# Mutational analysis of an antibody Fv against an HMA domain-containing protein

The target is an HMA domain-containing protein from Betaproteobacteria: MPETIFHIPTMRTQDDADAVMFELQDLPCVNQADVHLAEQTAWISHTAMIAPEDLAAALAEAGYEARVQGA

The starting Fv, numbered sequentially along each chain, is: VH: EVQLVQSGAEVKKPGESLKISCKGSGYSPTYFRVGWVRQMPGKGLEWMGLIRSRRGTAEYSPSFQGQVTISADKSITTAYLQWSSLKASDTAMYYCAREEDIDTPVFDSWGQGTLVTVSS VL: DIVMTQTPLSSPVTLGQPASISCRSSQSLLTFRGDDLLSWLQQRPGQPPRLLIYEASNRASGVPDRFSGSGAGTDFTLKISRVEAEDVGVYYCMQTYDIFATFGGGTKVEIK

This is the structural model for those sequences.
């Protein structure tokens, strides 16, 4: 299953981490997410039917800028 | 969530519509997915699809896409499985299953089943 | 689709003896978290499925310790250390690594 890793510099509090987790798990084609507040990262397993750009767009609409890590 | 209660058995004729329900009592309906599973007489389990609790978005296994509709009410305490036109081949036991923990896709709660019999 | 292959199809067992059920997936079920998304379900005669084991080896709440799960990647095993009369039924492995779950064909455990 495809995996995407984001850096999310605007995720600074536990409330931010909870909001990011909630948004990712609500998206279609997302199977599992893991959010690491200290590293400001999110790890997502998803199908190829949702692109990393679509994941990032959903987070941006929730107020969180996400950048693919290693890109 | 602790318990899933499904609607009662149905006896139908080909061409009729049907909507069966799966009612859960739970803590946070916005965190979980509800899946539907078919078990044809004497056969194994088949995943039909799921609905996500908050958005109410349904996702279907390819063999069931266009064959059934999965939906939920606004409170996301009740999920539904419905047919617009039943076939004899729809005769089966139907189970709902609920994911309780948002961190892990594990379906830990199962309904008692709804037997649907479609015969002329 | 992830294909799940169970063996044996039938496992007649003398009461008090062990049973072992194998499940193989067509691809690895291991996630980025280091967990295998493989569950074992029990379906007693006339009853709905019941979760026994999740993430390959974790017993669900209320499941007796005579049930154990092991394996990783593509090969998984359910063991019943001493089969009791109440253990009669069909056992299924289930993957949730993909959004669309798939099941093994089932293994019928019965007392001989």
């Amino acid at each position: 299953m495809p995996e995407t890793i984001f850096h999310i510099p605007t995720m600074r509090t536990q409330d931010d981490a909870d909001a990011v987790m909630f948004e990712l798990q609500d998206l279609p084609c997302v199977n599992q997410a893991d959010v690491h507040l200290a590293e400001q990262t999110a790890w997502i397993s998803h199908t190829a039917m949702i692109a990393p750009e679509d994941l990032a767009a959903a987070l941006a609409e929730a107020g969180y800028e996400a950048r693919v890590q290693g890109a | 969530e602790v318990q899933l209660v499904q609607s009662g058995a149905e006896v139908k004729k080909p061409g009729e519509s049907l909507k069966i329900s799966c009612k859960g009592s739970g803590y946070s309906p916005t965190y979980f997915r509800v899946g539907w599973v078919r078990q044809m007489p004497g056969k194994g389990l088949e995943w039909m699809g799921l609905i996500r609790s908050r958005r109410g978005t349904a996702e279907y296994s390819p063999s069931f896409q266009g064959q059934v509709t999965i939906s939920a009410d606004k409170s996301i305490t009740t999920a539904y499985l419905q047919w617009s036109s039943l076939k004899a081949s729809d005769t089966a036991m139907y189970y709902c299953a609920r994911e309780e923990d948002i961190d892990t896709p594990v379906f830990d709660s199962w309904g008692q089943g709804t037997l649907v019999t479609v015969s002329s | 689709d992830i294909v799940m292959t169970q063996t044996p199809l039938s496992s007649p067992v003398t009461l008090g003896q062990p049973a072992s059920i194998s499940c193989r997936s067509s691809q690895s079920l291991l996630t980025f978290r280091g967990d295998d998304l493989l569950s074992w379900l029990q379906q007693r005669p006339g009853q709905p499925p019941r979760l026994l084991i999740y993430e390959a080896s974790n017993r669900a709440s209320g499941v007796p310790d005579r049930f154990s799960g092991s394996g990783a990647g593509t090969d998984f095993t359910l063991k019943i250390s001493r089969v009791e009369a109440e253990d009669v039924g069909v056992y299924y492995c289930m993957q949730t690594y993909d959004i669309f779950a798939t099941f093994g064909g089932g293994t019928k455990v019965e007392i001989k």

All structures and binding effects described here are computed predictions, and none has been measured in the laboratory.

## Heavy-chain CDR-H3 and CDR-H2

With heavy-chain D101F, the predicted hold of the Fv on the target loosens. The mutation replaces a CDR-H3 carboxylate with an aromatic ring, but neither this variant nor the starting design can be placed reliably on the target, so contacts offer no explanation.

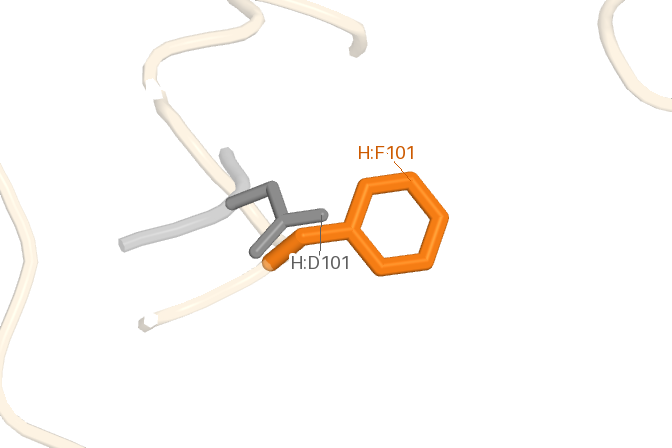
Heavy-chain D101F is shown with the old side chain gray and the new one orange; target residues, blue in the close-ups, are here too distant to draw. The close-ups each come from a single predicted structure, whose polar contacts are dashed; the text goes by what most predictions agree on, which may be fewer bonds.

Heavy-chain R52L/I102Q is a predicted setback. It removes a charge from CDR-H2 and makes CDR-H3 more polar, again without a defined binding mode to interpret. The starting design remains the baseline.

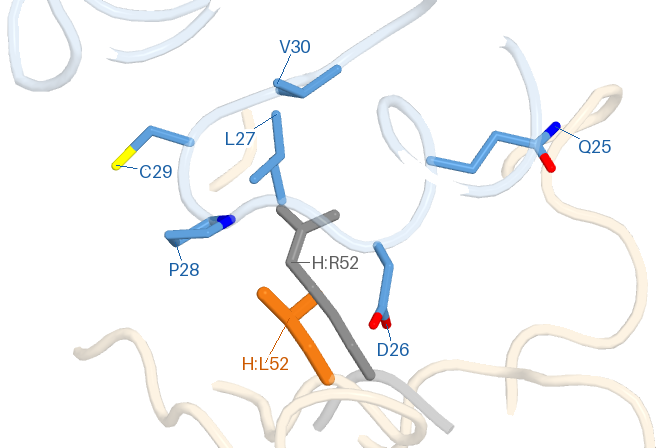
Heavy-chain R52L is shown beside target residues Q25 to V30.

## CDR-L1 and the heavy-chain loops

One would expect the light-chain R33I variant to bind more tightly than the baseline. A credible pose now emerges, with the isoleucine lying against target strand residues Q32, A33, D34 and W43. A compact hydrophobic side chain probably suits this surface better than a long, charged one. This variant becomes the baseline.

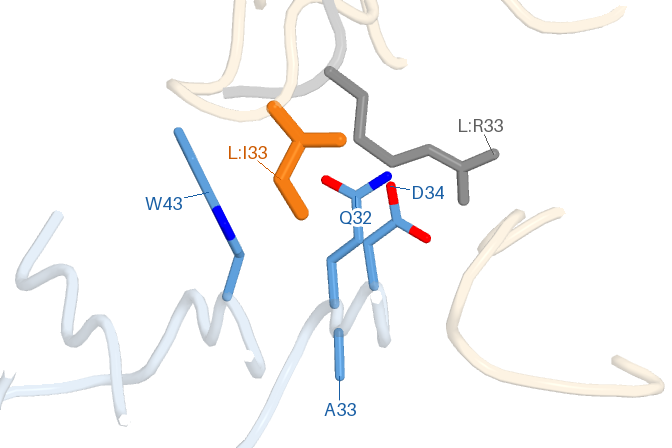
Light-chain R33I is shown with target Q32, A33, D34 and W43.

The heavy-chain R33K/R52H mutations greatly decrease the computed affinity. In the baseline, both arginines hydrogen-bond to the target backbone, R33 at V30 and N31, and R52 at L27 and V30. The variant has no dependable pose, perhaps because lysine and histidine cannot reproduce the reach and geometry of those bonds.

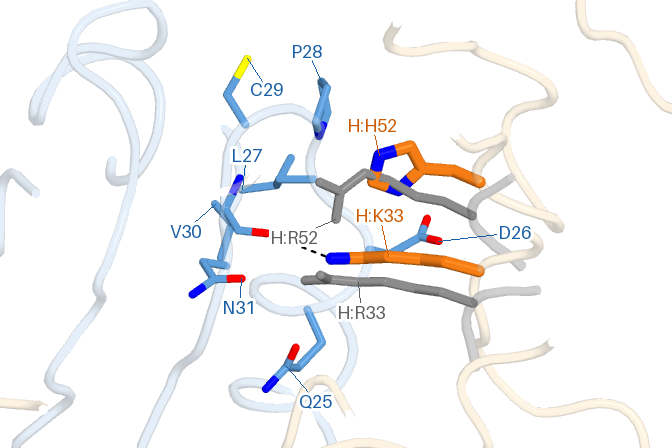
Heavy-chain R33K/R52H is shown beside target residues Q25 to N31.

With heavy-chain I102K, the modelled hold is essentially unchanged. The isoleucine contacts target L24, Q25, Q32 and A33 and pairs with the A33 backbone, whereas the lysine makes only a backbone hydrogen bond to Q25. New contacts from heavy-chain Y31 and R52 to target D26 may offset the losses. The mutation is not retained.

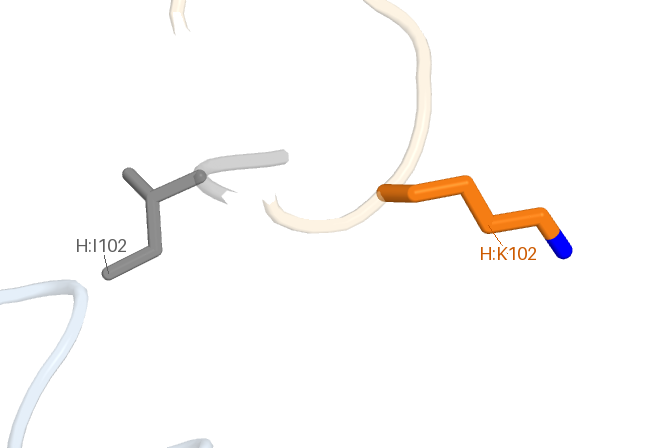
Heavy-chain I102K is shown with the old binder superposed on the new pose and no target residue near enough to draw.

Light-chain F32I/I33Y amounts to a large predicted setback. Baseline light-chain F32 covers target E3, I5 and W43 to S45, and its neighbour I33 also meets W43. With the aromatic ring moved one position along the loop, no reliable pose remains, suggesting that shape matters here as well as hydrophobicity.

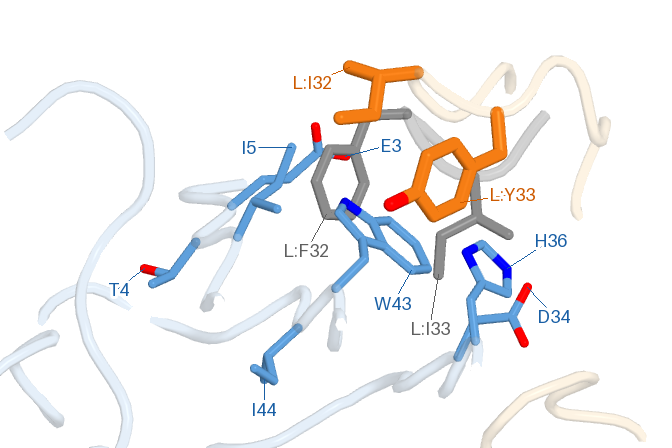
Light-chain F32I/I33Y is shown with target residues including E3, I5, D34 and W43.

The variant combining heavy-chain R54G/D101F/T104A with light-chain F32L is expected to bind far more tightly, and becomes the baseline. The pose shifts. Heavy-chain F101 rests against target M21, a favourable pairing of ring and thioether, where the aspartate only grazed Q25. Heavy-chain G54 gives up contact with target F22 but keeps a backbone hydrogen bond to D26, and heavy-chain A104 brushes M21 and D34. Light-chain L32 still covers target E3, I5 and W43. No single mutation can be credited, and D101F alone was unfavourable in the starting design, so any benefit from it appears to depend on context.

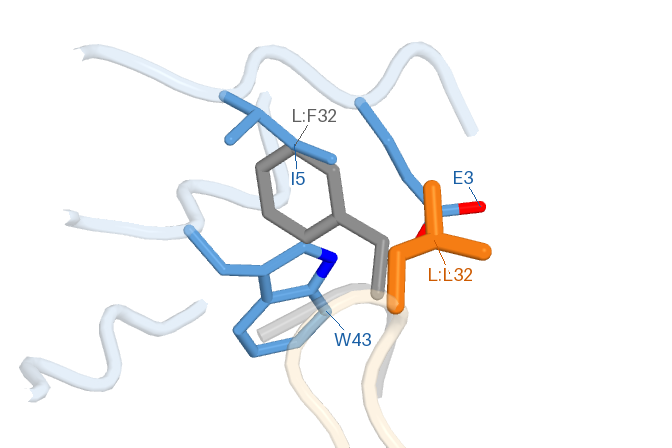
Light-chain F32L is shown with target E3, I5 and W43, the old binder superposed on the new pose.

## The heavy chain and the target helix

Within the heavy chain, I102K/F107Y increases the predicted affinity and is carried forward. Position 102 exchanges a backbone hydrogen bond to target D18 for packing against that residue, while position 107 makes no lasting contact in either form. Lysine plausibly complements the acidic D18, which it did not contact in the earlier pose where I102K was neutral. An indirect contribution from the tyrosine cannot be excluded.

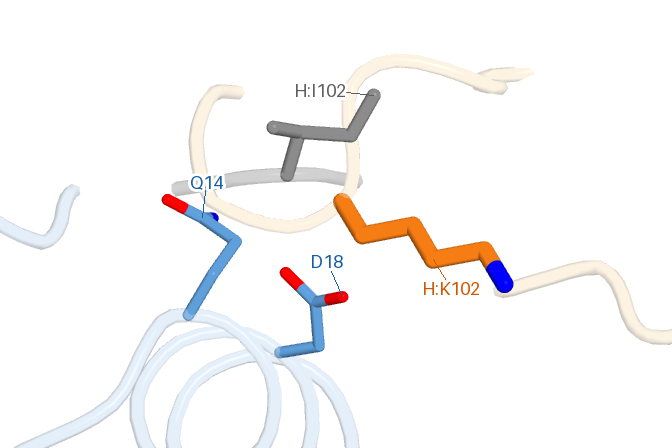
Heavy-chain I102K is shown with target Q14 and D18.

With heavy-chain D103G/P105T, the computed hold loosens. The aspartate hydrogen-bonds to target Q14 and pairs with the V35 backbone, and the proline sits against target M21 and Q32. Neither replacement keeps a stable contact. Gaining a glycine while losing a proline may leave CDR-H3 too flexible to maintain these interactions.

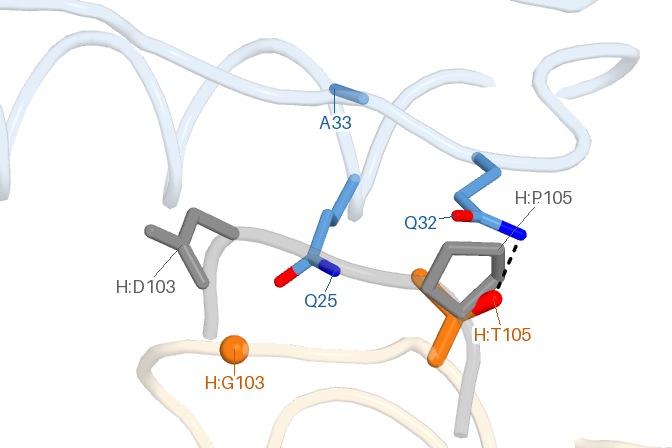
Heavy-chain D103G/P105T is shown with target Q25, Q32 and A33, the old binder superposed on the new pose.

Heavy-chain Y31R/R33Q is a predicted improvement and becomes the baseline. The new arginine lies along target A19 and F22, where the tyrosine scarcely reached F22. The glutamine gives up hydrogen bonds to the target backbone at Q25, V30 and N31, while light-chain D98 gains one to target N31. Fuller coverage of the helix may outweigh the losses, and arginine at heavy-chain position 33 appears dispensable in this setting.

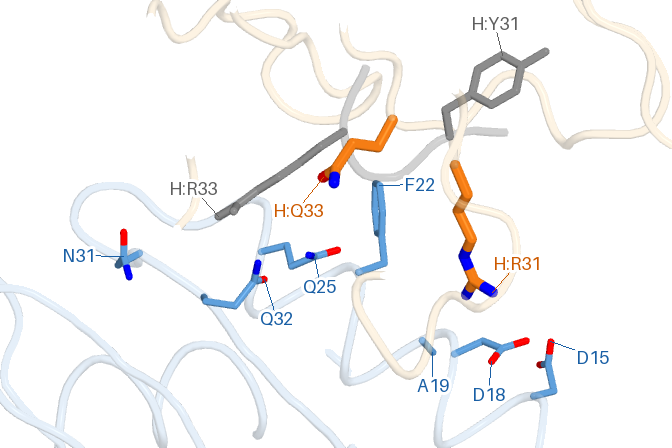
Heavy-chain Y31R/R33Q is shown with target residues including A19, F22, Q25 and N31.

One would expect heavy-chain P105T alone to bind about as tightly as the baseline, which is kept. Hydrogen bonds to target Q25 and Q32 replace packing against M21 and Q32, apparently an even exchange. This points to D103G as the likelier cause of the earlier paired loss, although the baseline has since changed.

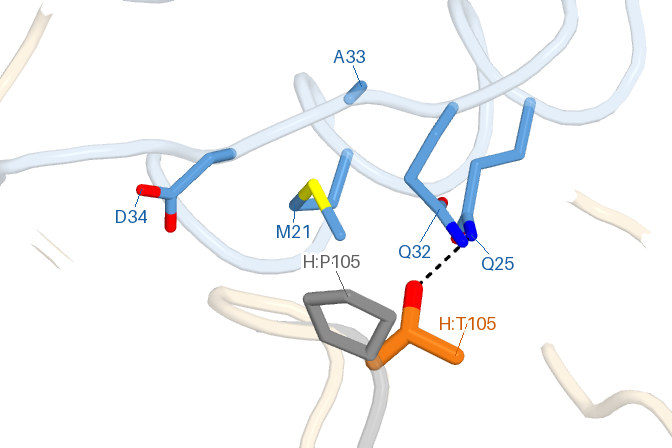
Heavy-chain P105T is shown with target M21, Q25 and Q32 to D34.

## Acidic residues of the binder

Heavy-chain D103S with light-chain D35I sharply decreases the modelled affinity. Both aspartates lie near like charges, target D18 and D34 respectively, so their removal might seem helpful. The serine preserves the hydrogen bonds to target Q14 and V35. The isoleucine, however, loses a hydrogen bond to target H36 and contact with D34, and neighbouring light-chain L32 and I33 each lose some packing. Disturbance of CDR-L1 is therefore a plausible cause, though the mutations are not separated.

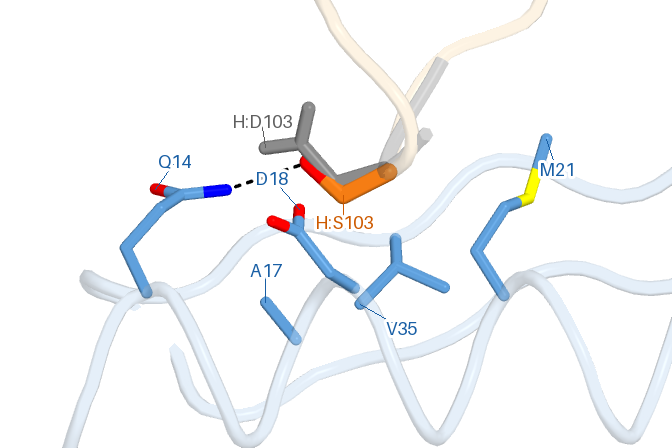
Heavy-chain D103S is shown with target Q14, A17, D18, M21 and V35.

With heavy-chain E99A, the predicted hold weakens. The glutamate only skims target Q25, and alanine makes no persistent contact. Yet heavy-chain D103 also loses its interactions with target Q14 and A17, suggesting that the glutamate helps to shape CDR-H3.

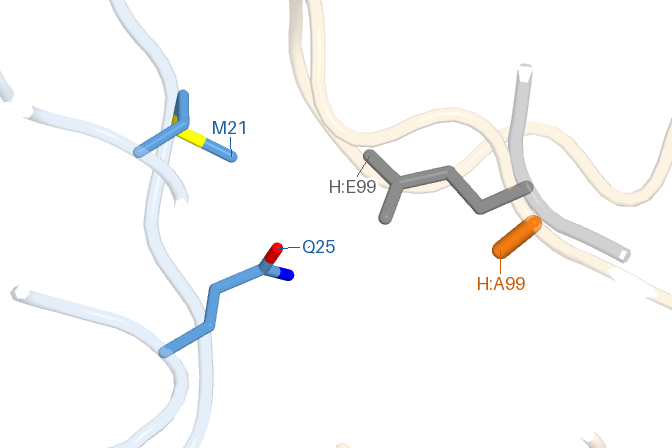
Heavy-chain E99A is shown with target M21 and Q25.

## The light chain and the target strands

Light-chain T31N/L32R is a severe setback in the predictions. Both original residues lean on target W43, and the leucine also meets E3 and I5. The variant cannot be docked with confidence, probably because an amide and a charged group are poor partners for this largely nonpolar patch.

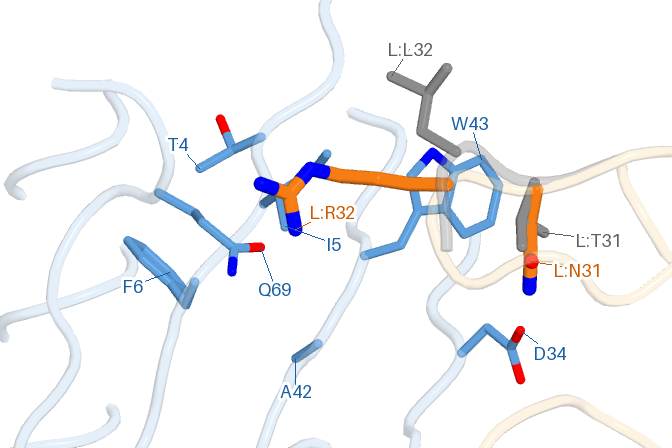
Light-chain T31N/L32R is superposed on the baseline pose, with target residues including I5, D34 and W43.

The light-chain Y97N variant is expected to bind far more weakly. This CDR-L3 tyrosine both hydrogen-bonds to target E3 and packs against W43, whereas asparagine makes only glancing contact with target M1, N31 and S45. As a single mutation, it isolates the importance of the tyrosine, whose ring and reach the short amide presumably cannot replace.

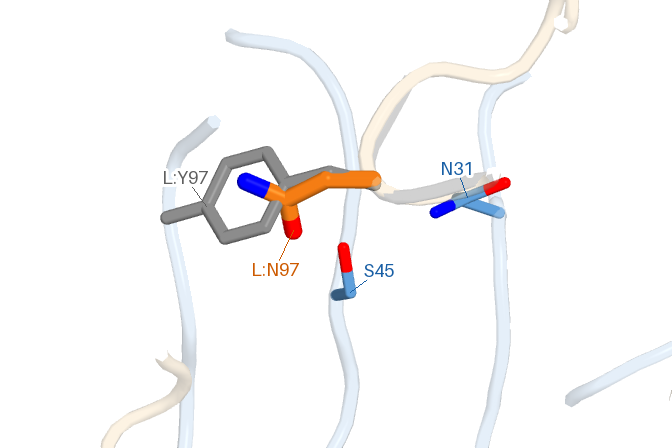
Light-chain Y97N is shown with target N31 and S45, the old binder superposed on the new pose.

Combining heavy-chain T30F/A104W with light-chain T31K/L32N greatly lowers the computed affinity, and no trustworthy pose remains. The heavy-chain mutations put large rings at sites of marginal contact, while the light-chain pair again makes the partners of target W43 more polar. The latter echoes T31N/L32R, but crowding by the rings may also contribute.

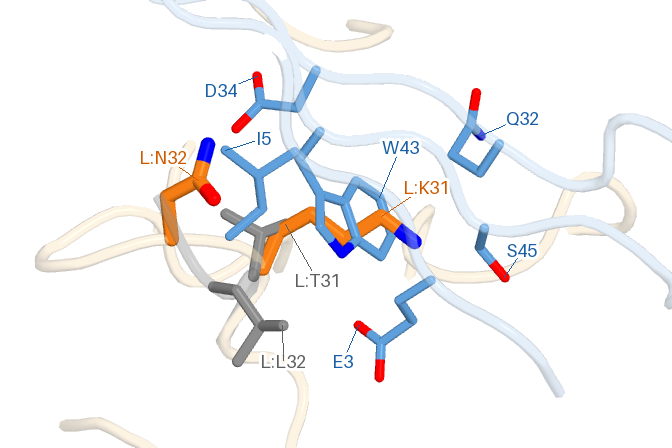
Light-chain T31K/L32N is superposed on the baseline pose, with target residues including E3, I5 and W43.

With heavy-chain E99D and light-chain I99Y, the modelled hold loosens. The tyrosine keeps the isoleucine's contacts with target N31 and adds a bond between backbones, and the aspartate still grazes target Q25. However, heavy-chain K102, D103 and P105 lose packing against target D18, A17 and M21, respectively. As with E99A, altering the glutamate may unsettle CDR-H3, even when its charge is conserved.

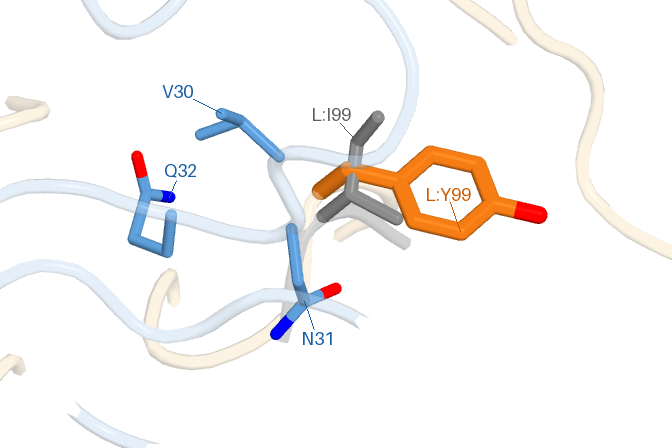
Light-chain I99Y is shown with target V30, N31 and Q32.

Heavy-chain E99Y with light-chain D98Y is a major predicted setback. The heavy-chain tyrosine gains hydrogen bonds to target Q25 and Q32, but the light-chain tyrosine forfeits the aspartate's bond to N31 and makes only faint contacts. Heavy-chain R52 and D103 also lose packing against the helix. The added bulk may disrupt more than the new bonds repay.

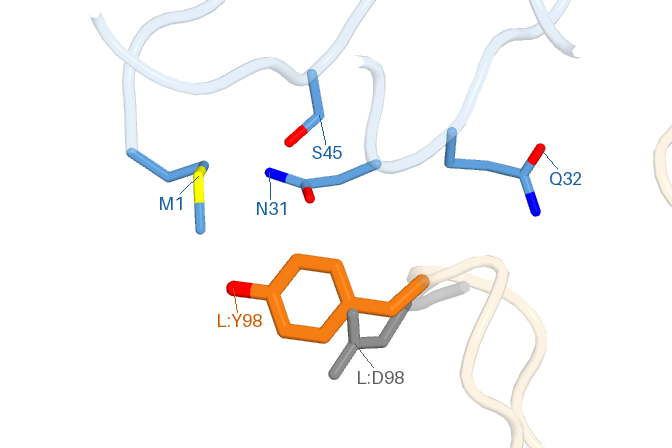
Light-chain D98Y is shown with target M1, N31, Q32 and S45.

## The interface as a whole

The best design carries heavy-chain Y31R/R33Q/R54G/D101F/I102K/T104A/F107Y and light-chain F32L/R33I. It has a confidently modelled interface and is predicted to bind far better than the starting Fv.

Its sequence is: VH: EVQLVQSGAEVKKPGESLKISCKGSGYSPTRFQVGWVRQMPGKGLEWMGLIRSGRGTAEYSPSFQGQVTISADKSITTAYLQWSSLKASDTAMYYCAREEFKDAPVYDSWGQGTLVTVSS VL: DIVMTQTPLSSPVTLGQPASISCRSSQSLLTLIGDDLLSWLQQRPGQPPRLLIYEASNRASGVPDRFSGSGAGTDFTLKISRVEAEDVGVYYCMQTYDIFATFGGGTKVEIK

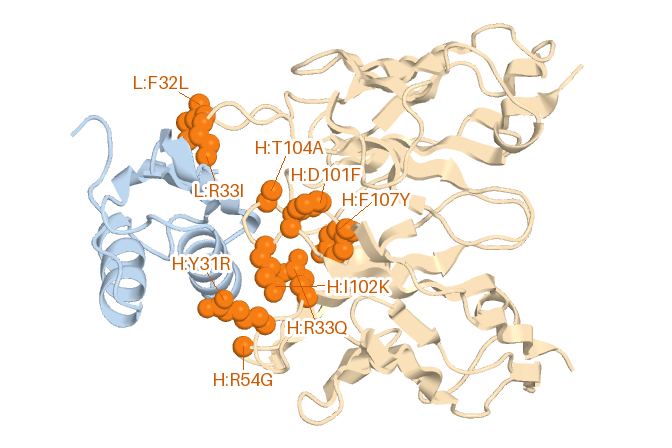
The final complex is shown with the target pale blue, the binder pale orange and the side chains that differ from the start as orange spheres.

On the target strands, the predictions favour well-fitted, largely nonpolar coverage of I5 and W43. Light-chain T31, L32 and I33 provide it, together with light-chain Y97, which also hydrogen-bonds to target E3. Around this patch they favour short hydrogen-bonding side chains, with light-chain D35 facing target H36 and light-chain D98 facing target N31.

Along the helix, the favoured design uses long basic side chains: heavy-chain R31 against target A19 and F22, heavy-chain R52 at Q25, and heavy-chain K102 beside D18. In CDR-H3, the predictions favour keeping E99 and a residue at 103 that bonds to target Q14 and the V35 backbone, while position 105 accepts proline or threonine.

They disfavour charged or strongly polar replacements at light-chain positions 31 to 33, loss of the light-chain Y97 ring, and probably glycine at heavy-chain position 103. They also caution against removing an acid merely because it lies near another, or adding a bulky ring for local contacts at the expense of packing elsewhere.